# Reading a nanobody interface, one mutation at a time

The target is the sulfur carrier subunit of molybdopterin synthase from a Chloroflexota bacterium, a small protein that supplies sulfur for making the molybdenum cofactor. The chain shown may be one domain of it.

Target sequence: MRIKVRGFLTVREVLGGPKELTLEMNEATIAGLLRELSIQFGESFEKMFFDPESGVVNGQVAILVNGRHHSHLPDGLNTVLKDGDDVALFPPIAGG

The binder is a nanobody, a single antibody domain that usually recognizes its target through three loops, CDR1, CDR2 and CDR3. Its residues are numbered sequentially along the chain, not by an antibody scheme.

Starting nanobody: EVQLVESGGGLVQAGGSLRLSCVASGITVRLSLLAWYRQPPGNERDWVATIALEDRWYADSVKGRFTVSRDNAKNTLYLQMNSLEPEDTATYYCWDYLNDIWGQGTLVTVSS

The site on the target combines a strand surface with neighboring loops. The strands offer greasy residues (Phe8, Ala62, Leu64, Ala88, Phe90) beside two charged ones, Arg6 and Asp86. The loops add Leu9, the stretch from Asn66 to His69, Ser71, His72, and the tail residues Ile93, Ala94 and Gly96.

In the starting model, binder CDR2 covers much of the strand surface, while CDR3 and several framework residues meet the loops. Every structure here, and every verdict on binding, comes from computation; none is a laboratory measurement.

Each mutant is compared with the reference, the best design so far. A mutant predicted to bind better becomes the new reference; otherwise the reference stays.

## 1. Leu53Asn/Leu98Asn

Problem: Is the interaction with the target likely to be reinforced by Leu53Asn/Leu98Asn, which places polar side chains in binder CDR2 and CDR3?

Solution: No, it is predicted to be left about as it is, and the starting design remains the reference. There, binder Leu53 packs against target Phe8 and Leu98 against target Ile93. Both asparagines make only marginal contact with those residues. Meanwhile, binder Tyr97 gains contact with Ile93 and a hydrogen bond to the backbone of Gln60. These gains may offset the lost greasy contacts, though the pair cannot show what either mutation does alone.

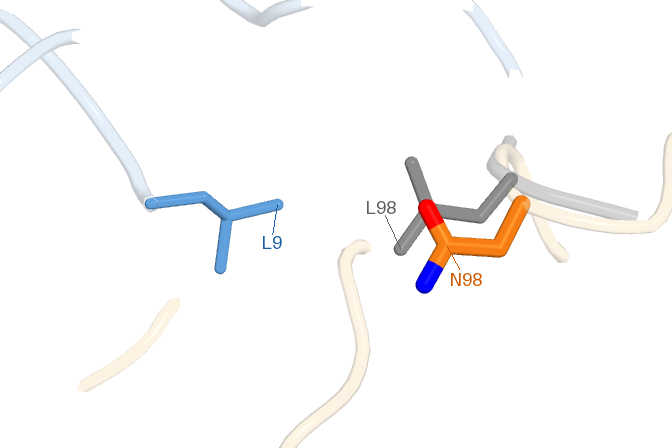
Leu98Asn near target Leu9, with the old binder laid onto the new pose; the old side chain is gray, the new one orange and the target blue. Throughout, dashed lines are the polar contacts of just the one model drawn; the text goes by what most predictions agree on, which may be fewer bonds.

## 2. Asp55Tyr

Problem: Is the effect of Asp55Tyr, in binder CDR2, on affinity positive, negative, or null?

Solution: Null, by prediction, so the reference is unchanged. Asp55 forms a salt bridge with target Arg6 and also touches Phe8. Tyr55 gives up the charge pairing but packs against both residues. A plausible inference is that the broad aromatic ring compensates for the missing negative charge.

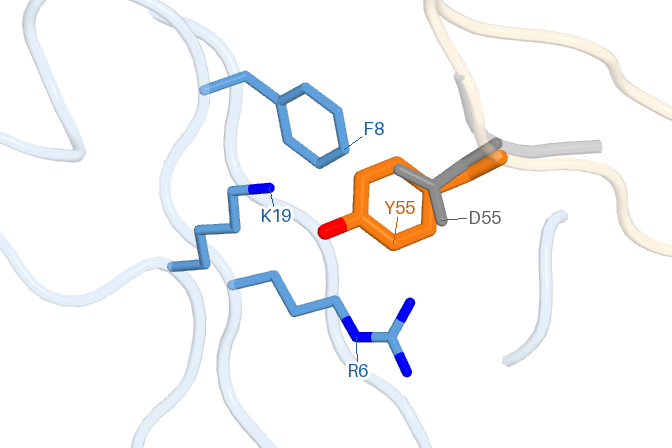
Asp55Tyr, shown with target residues Arg6, Phe8 and Lys19.

## 3. Thr50Arg

Problem: Which better describes the Thr50Arg mutant, altered in binder CDR2: a stronger binder than the reference, or a weaker one?

Solution: A much weaker one, according to the prediction, and the reference stays. Thr50 is small and polar, and its side chain hydrogen-bonds to the backbone of target Gly67. With arginine, the model no longer places the complex reliably, so no replacement contacts can be read. The likely problem is size: arginine is far bulkier than threonine, at a position where a small side chain already makes a polar contact.

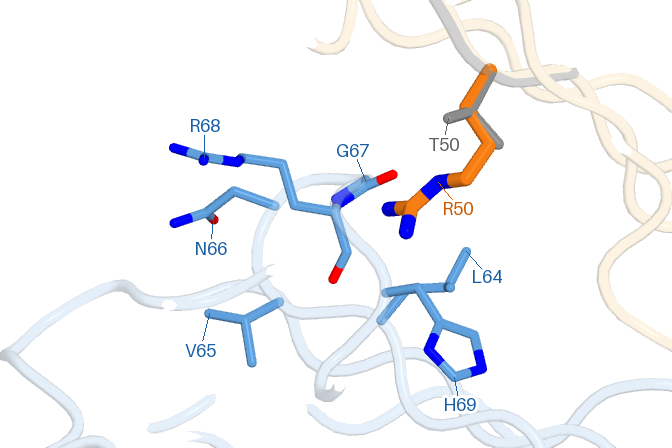
Thr50Arg laid onto the earlier design's pose, with target residues Leu64, Val65, Asn66, Gly67, Arg68 and His69.

## 4. Ala52Gly

Problem: Can you tell me, please, whether binding to the target gets worse or better with the Ala52Gly mutant, which trims a small residue in binder CDR2?

Solution: Worse, most likely, as the model sees it; the reference keeps its alanine. Ala52 packs its methyl group against target Phe90. Glycine has no such group to offer, and the mutant's binding pose is uncertain. Losing that small greasy contact may contribute, as may glycine's greater backbone flexibility.

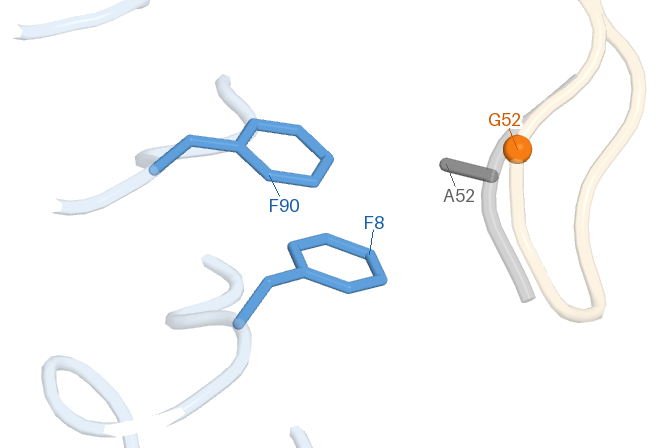
Ala52Gly, shown with target residues Phe8 and Phe90.

## 5. Ala52Glu

Problem: Is the interaction with the target likely to be reinforced by Ala52Glu, a larger and charged replacement at the same CDR2 position?

Solution: No, it is predicted to be undermined, so Ala52 is again retained. The reference alanine rests on target Phe90, whereas the glutamate mutant yields no dependable arrangement from which to read contacts. A reasonable inference is that a negative charge is poorly suited to the greasy surface around Phe90 and nearby Phe8.

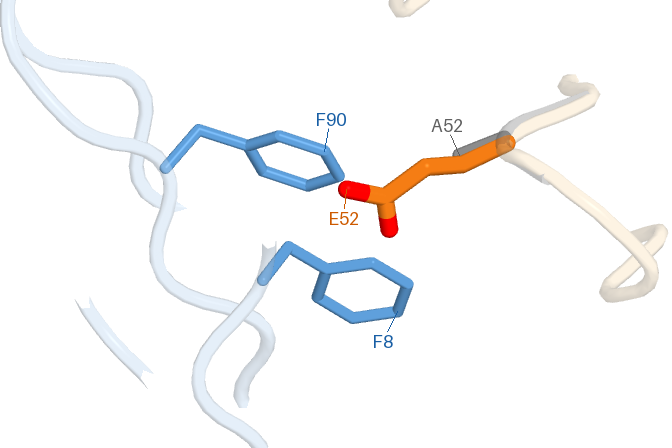
Ala52Glu laid onto the earlier design's pose, with target residues Phe8 and Phe90.

## 6. Val29Leu

Problem: Is the effect of Val29Leu, a swap of one greasy residue for a slightly larger one in binder CDR1, on affinity positive, negative, or null?

Solution: Positive, the prediction says, and the Val29Leu mutant becomes the new reference. Yet neither valine nor leucine makes a steady contact with the target. The contacts therefore do not explain the gain. An indirect effect through the CDR1 loop is possible, but nothing in the interface demonstrates it.

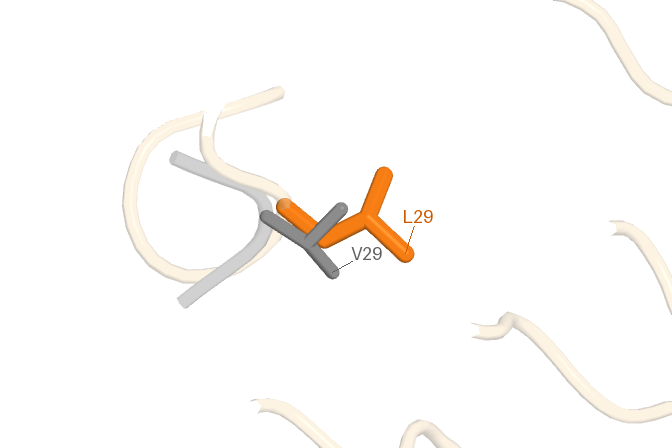
Val29Leu in binder CDR1, with no target residue close enough to be drawn.

## 7. Leu98Ala

Problem: Which better describes the Leu98Ala mutant, shortened in binder CDR3: a stronger binder than the reference, or a weaker one?

Solution: Neither; it is expected to bind equivalently, and the reference keeps Leu98. That leucine packs against target Ile93, while the shorter alanine scarcely reaches it. Since losing most of this contact changes little in the prediction, the leucine side chain probably contributes only modestly here.

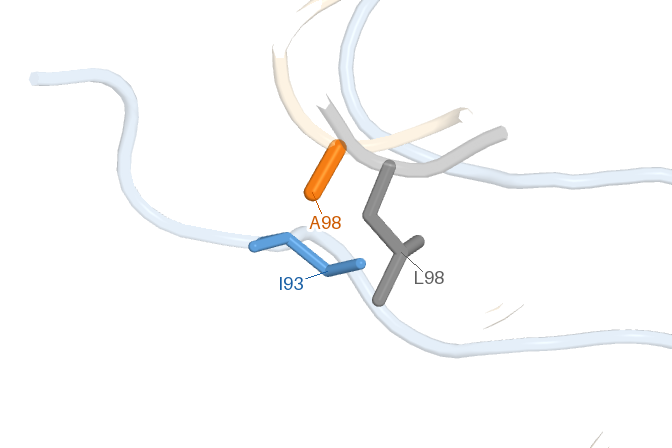
Leu98Ala, shown with target residue Ile93.

## 8. Leu33Ile/Asp55Glu

Problem: Can you tell me, please, whether binding to the target gets worse or better with the Leu33Ile/Asp55Glu mutant, which reshapes a greasy residue in CDR1 and lengthens an acid in CDR2?

Solution: Better, most likely, and by a large predicted margin; this double mutant becomes the reference. Ile33 keeps the contact with target Phe90 and adds Leu64. Glu55 preserves both the salt bridge with Arg6 and the contact with Phe8. Nearby, unchanged binder Leu53 gains contacts with Leu9 and Phe90. Fuller greasy packing may underlie the improvement, but the mutations arrive together, so neither can claim it.

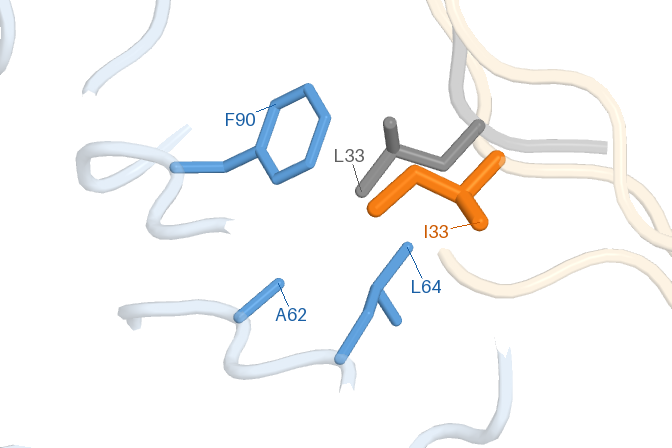
Leu33Ile, shown with target residues Ala62, Leu64 and Phe90.

## 9. Glu55Arg

Problem: Is the interaction with the target likely to be reinforced by Glu55Arg, which reverses the charge at this CDR2 position?

Solution: No, the model expects it to be undermined, and Glu55 stays in the reference. Glutamate forms a salt bridge with target Arg6; arginine instead brings a second positive charge close to it. Arg55 still packs against Arg6 and Phe8, but binder Leu53 loses its contact with Phe90. Repulsion between like charges is the likely reason.

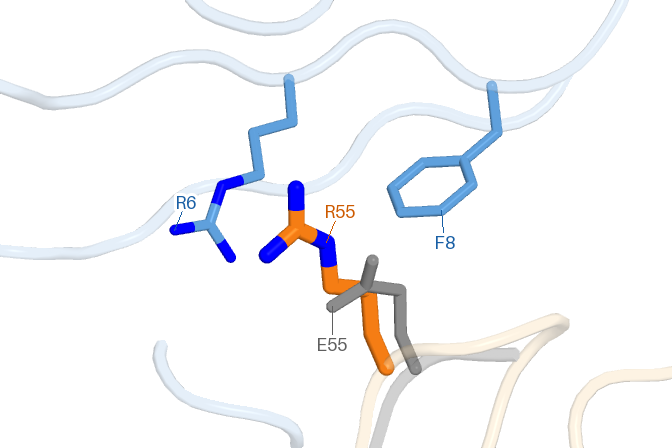
Glu55Arg, shown with target residues Arg6 and Phe8.

## 10. Tyr97Ser

Problem: Is the effect of Tyr97Ser, which replaces a large aromatic residue with a small polar one in binder CDR3, on affinity positive, negative, or null?

Solution: Positive, by prediction, so Tyr97Ser joins the reference. This is surprising on contacts alone. Tyr97 hydrogen-bonds to the backbone of target Val61 and packs against Ala62 and His69, whereas Ser97 only grazes His69. The visible contacts shrink while predicted binding improves, so they do not account for the result. More contact is not automatically better.

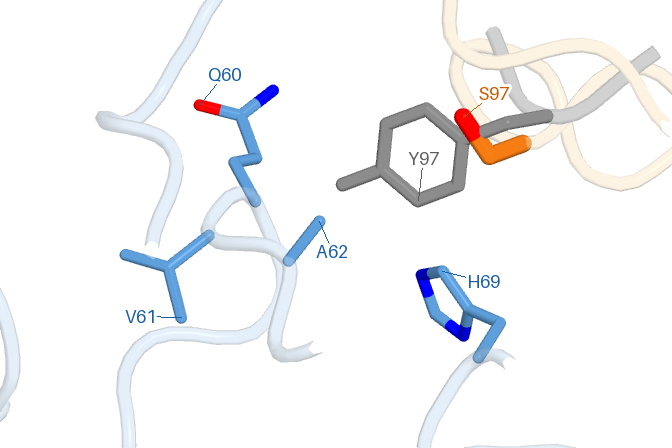
Tyr97Ser, shown with target residues Gln60, Val61, Ala62 and His69.

## 11. Ala52Trp

Problem: Which better describes the Ala52Trp mutant, carrying a very large aromatic residue in CDR2: a stronger binder than the reference, or a weaker one?

Solution: Neither; the two are predicted to bind equivalently, and Ala52 remains. Trp52 reaches target Phe8, Leu9 and Phe90, where alanine touches only Phe90. However, binder Leu53 loses its contacts with those same three residues. The likely reading is an exchange: one greasy side chain takes over the surface another had covered.

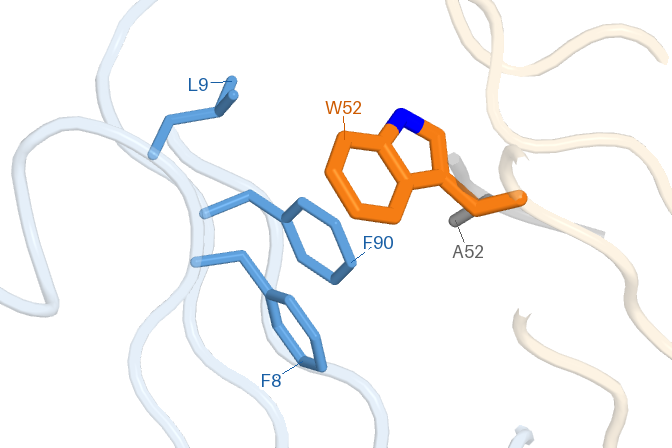
Ala52Trp, shown with target residues Phe8, Leu9 and Phe90.

## 12. Leu98Lys

Problem: Can you tell me, please, whether binding to the target gets worse or better with the Leu98Lys mutant, which puts a positive charge in CDR3?

Solution: Most likely neither, on the model's evidence, so the reference retains Leu98. Lys98 keeps the leucine's contact with target Ile93 and adds one with Ala94. The long carbon chain of lysine can probably still cover a greasy neighbor, which would fit the unchanged prediction.

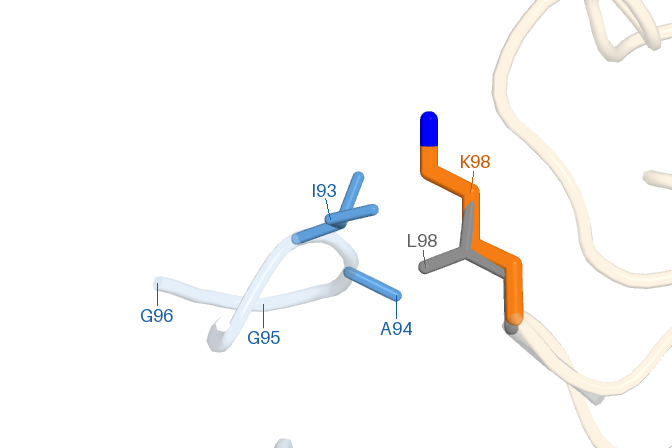
Leu98Lys, shown with target residues Ile93, Ala94, Gly95 and Gly96.

## 13. Ile33Trp/Trp57Ser

Problem: Is the interaction with the target likely to be reinforced by Ile33Trp/Trp57Ser, which enlarges a CDR1 residue and shrinks a CDR2 residue?

Solution: No, it is predicted to be severely undermined, and neither mutation is kept. In the reference, Ile33 packs against target Leu64 and Phe90. Trp57 covers Leu64, Asn66, Gly67 and Ala88 and hydrogen-bonds to Asp86. The mutant has no reliably placed interface. Serine is too small to replace tryptophan's broad coverage, a likely contributor, but the damage cannot be divided between the two changes.

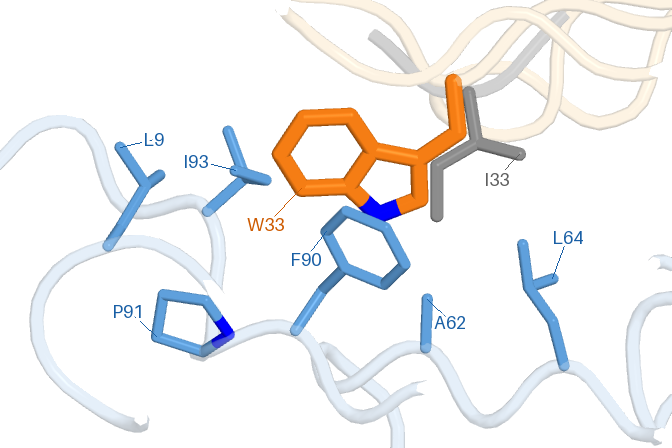
Ile33Trp, shown with target residues Leu9, Ala62, Leu64, Phe90, Pro91 and Ile93.

## 14. Leu31Glu

Problem: Is the effect of Leu31Glu, a greasy-to-acidic change in binder CDR1, on affinity positive, negative, or null?

Solution: Null, as predicted, and the reference keeps Leu31. Both leucine and glutamate make only a fleeting contact with target Ile93. A side chain that hardly engages the target probably has little direct influence, even when its charge changes.

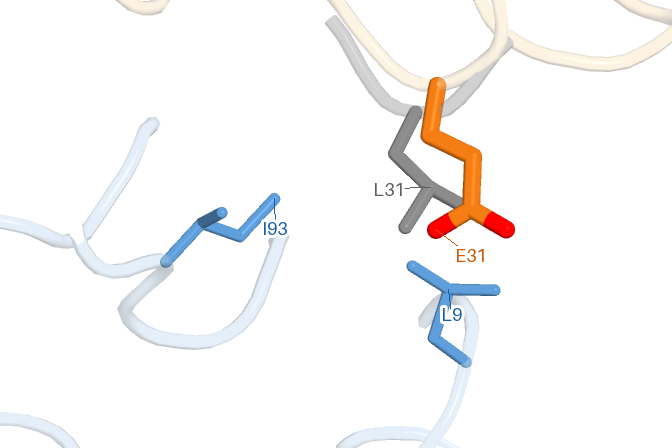
Leu31Glu, shown with target residues Leu9 and Ile93.

## 15. Glu55Gln/Trp57Asn

Problem: Which better describes the Glu55Gln/Trp57Asn mutant, with two CDR2 changes: a stronger binder than the reference, or a weaker one?

Solution: A far weaker one, the prediction indicates, so the reference is untouched. Gln55 replaces the salt bridge to target Arg6 with a hydrogen bond and still packs against Phe8. Asn57 keeps contact with Asn66 and Gly67 but loses Leu64, Ala88 and the hydrogen bond to Asp86. The smaller, polar asparagine covers less greasy surface, a probable part of the loss, though the pair leaves the shares unresolved.

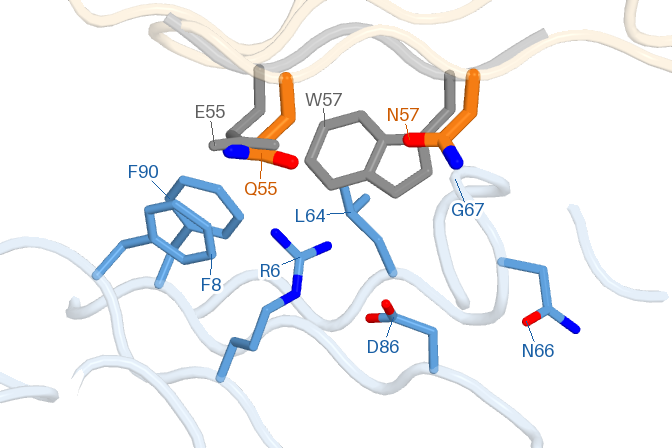
Trp57Asn and Glu55Gln, shown with target residues Arg6, Phe8, Leu64, Asn66, Gly67, Asp86 and Phe90.

## 16. Thr28Ile/Leu98Lys

Problem: Can you tell me, please, whether binding to the target gets worse or better with the Thr28Ile/Leu98Lys mutant, which combines a CDR1 change with lysine in CDR3?

Solution: Most likely neither, by the model's estimate; the reference carries on unchanged. Thr28 has only a faint contact with target Gly96, and Ile28 has no steady one. Lys98 now hydrogen-bonds to the backbone of Ala94 instead of packing against Ile93. This polar contact may make up for the lost greasy one, but the combined result does not isolate either mutation.

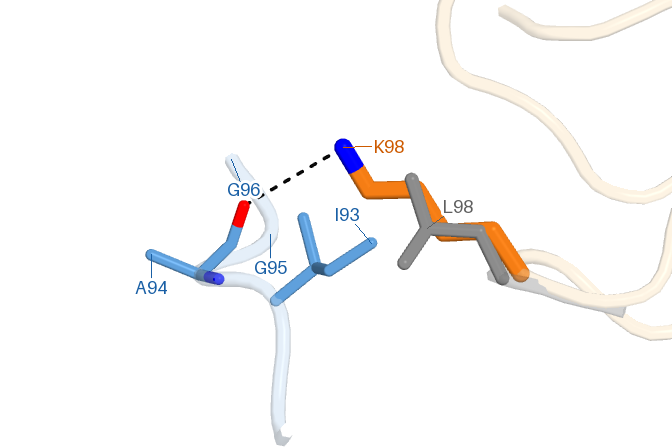
Leu98Lys in this double mutant, shown with target residues Ile93, Ala94, Gly95 and Gly96.

## 17. Ala52Val/Ser97Thr

Problem: Is the interaction with the target likely to be reinforced by Ala52Val/Ser97Thr, two modest enlargements in CDR2 and CDR3?

Solution: No, it is predicted to be strongly undermined, and the reference stands. Val52 still packs against target Phe90, and Thr97 gains a firmer contact with His69. Elsewhere, binder Tyr37 loses its hydrogen bond to His72, and Leu53 loses contact with Phe8 and Phe90. The added bulk may disturb these neighbors, but which mutation is responsible remains open.

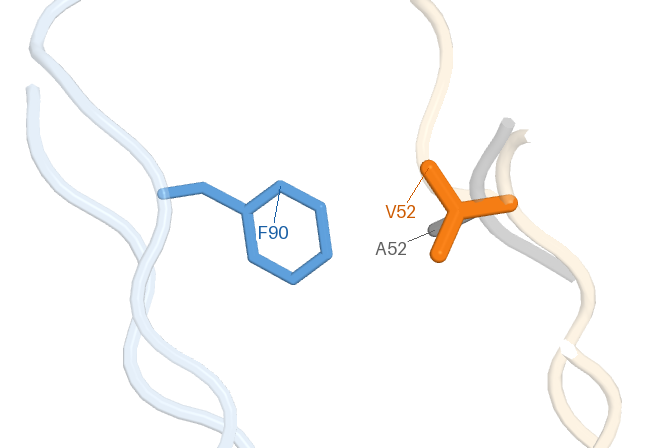
Ala52Val, shown with target residue Phe90.

## What this target wants from a binder

The best design overall carries Val29Leu, Leu33Ile, Asp55Glu and Tyr97Ser relative to the start, and is predicted to bind far better.

Final nanobody: EVQLVESGGGLVQAGGSLRLSCVASGITLRLSILAWYRQPPGNERDWVATIALEERWYADSVKGRFTVSRDNAKNTLYLQMNSLEPEDTATYYCWDSLNDIWGQGTLVTVSS

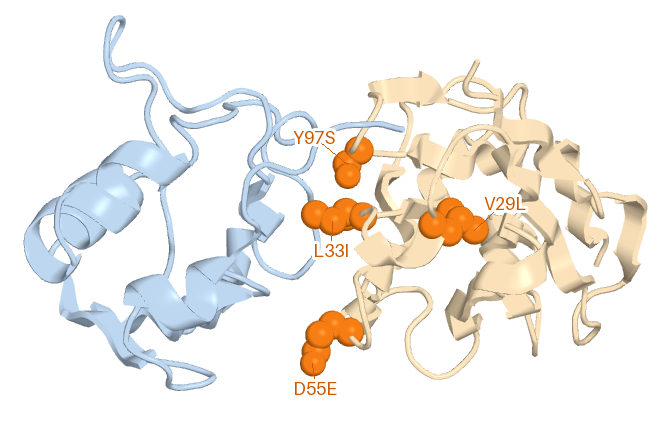
The whole final complex, with the target pale blue, the binder pale orange, and the side chains that differ from the start as orange spheres.

The predictions favor a greasy CDR1 and CDR2 surface against target Leu64 and Phe90. Ile33 serves there in the best design, although its own effect is never isolated. At position 52, alanine works, tryptophan is tolerated, and glycine or glutamate is disfavored. Leu53 adds greasy contacts, but its substitution is tested only in a pair that leaves predicted binding unchanged.

At position 57, the broad tryptophan is the choice to keep: both mutants lacking it fare far worse, though each carries a second mutation. At position 50, keep the small, polar threonine facing Gly67 and avoid arginine. At position 55, an acid suits target Arg6, tyrosine can substitute for aspartate in the starting design, and arginine should be avoided.

CDR3 calls for restraint. Serine is favored over tyrosine at position 97, while position 98 tolerates varied side chains. Tyr37, Trp47, Trp95 and Trp102 also touch the target's loops, but they are never mutated, so their importance remains untested. Finally, Val29Leu is a reminder that a predicted gain can come without any direct contact to explain it.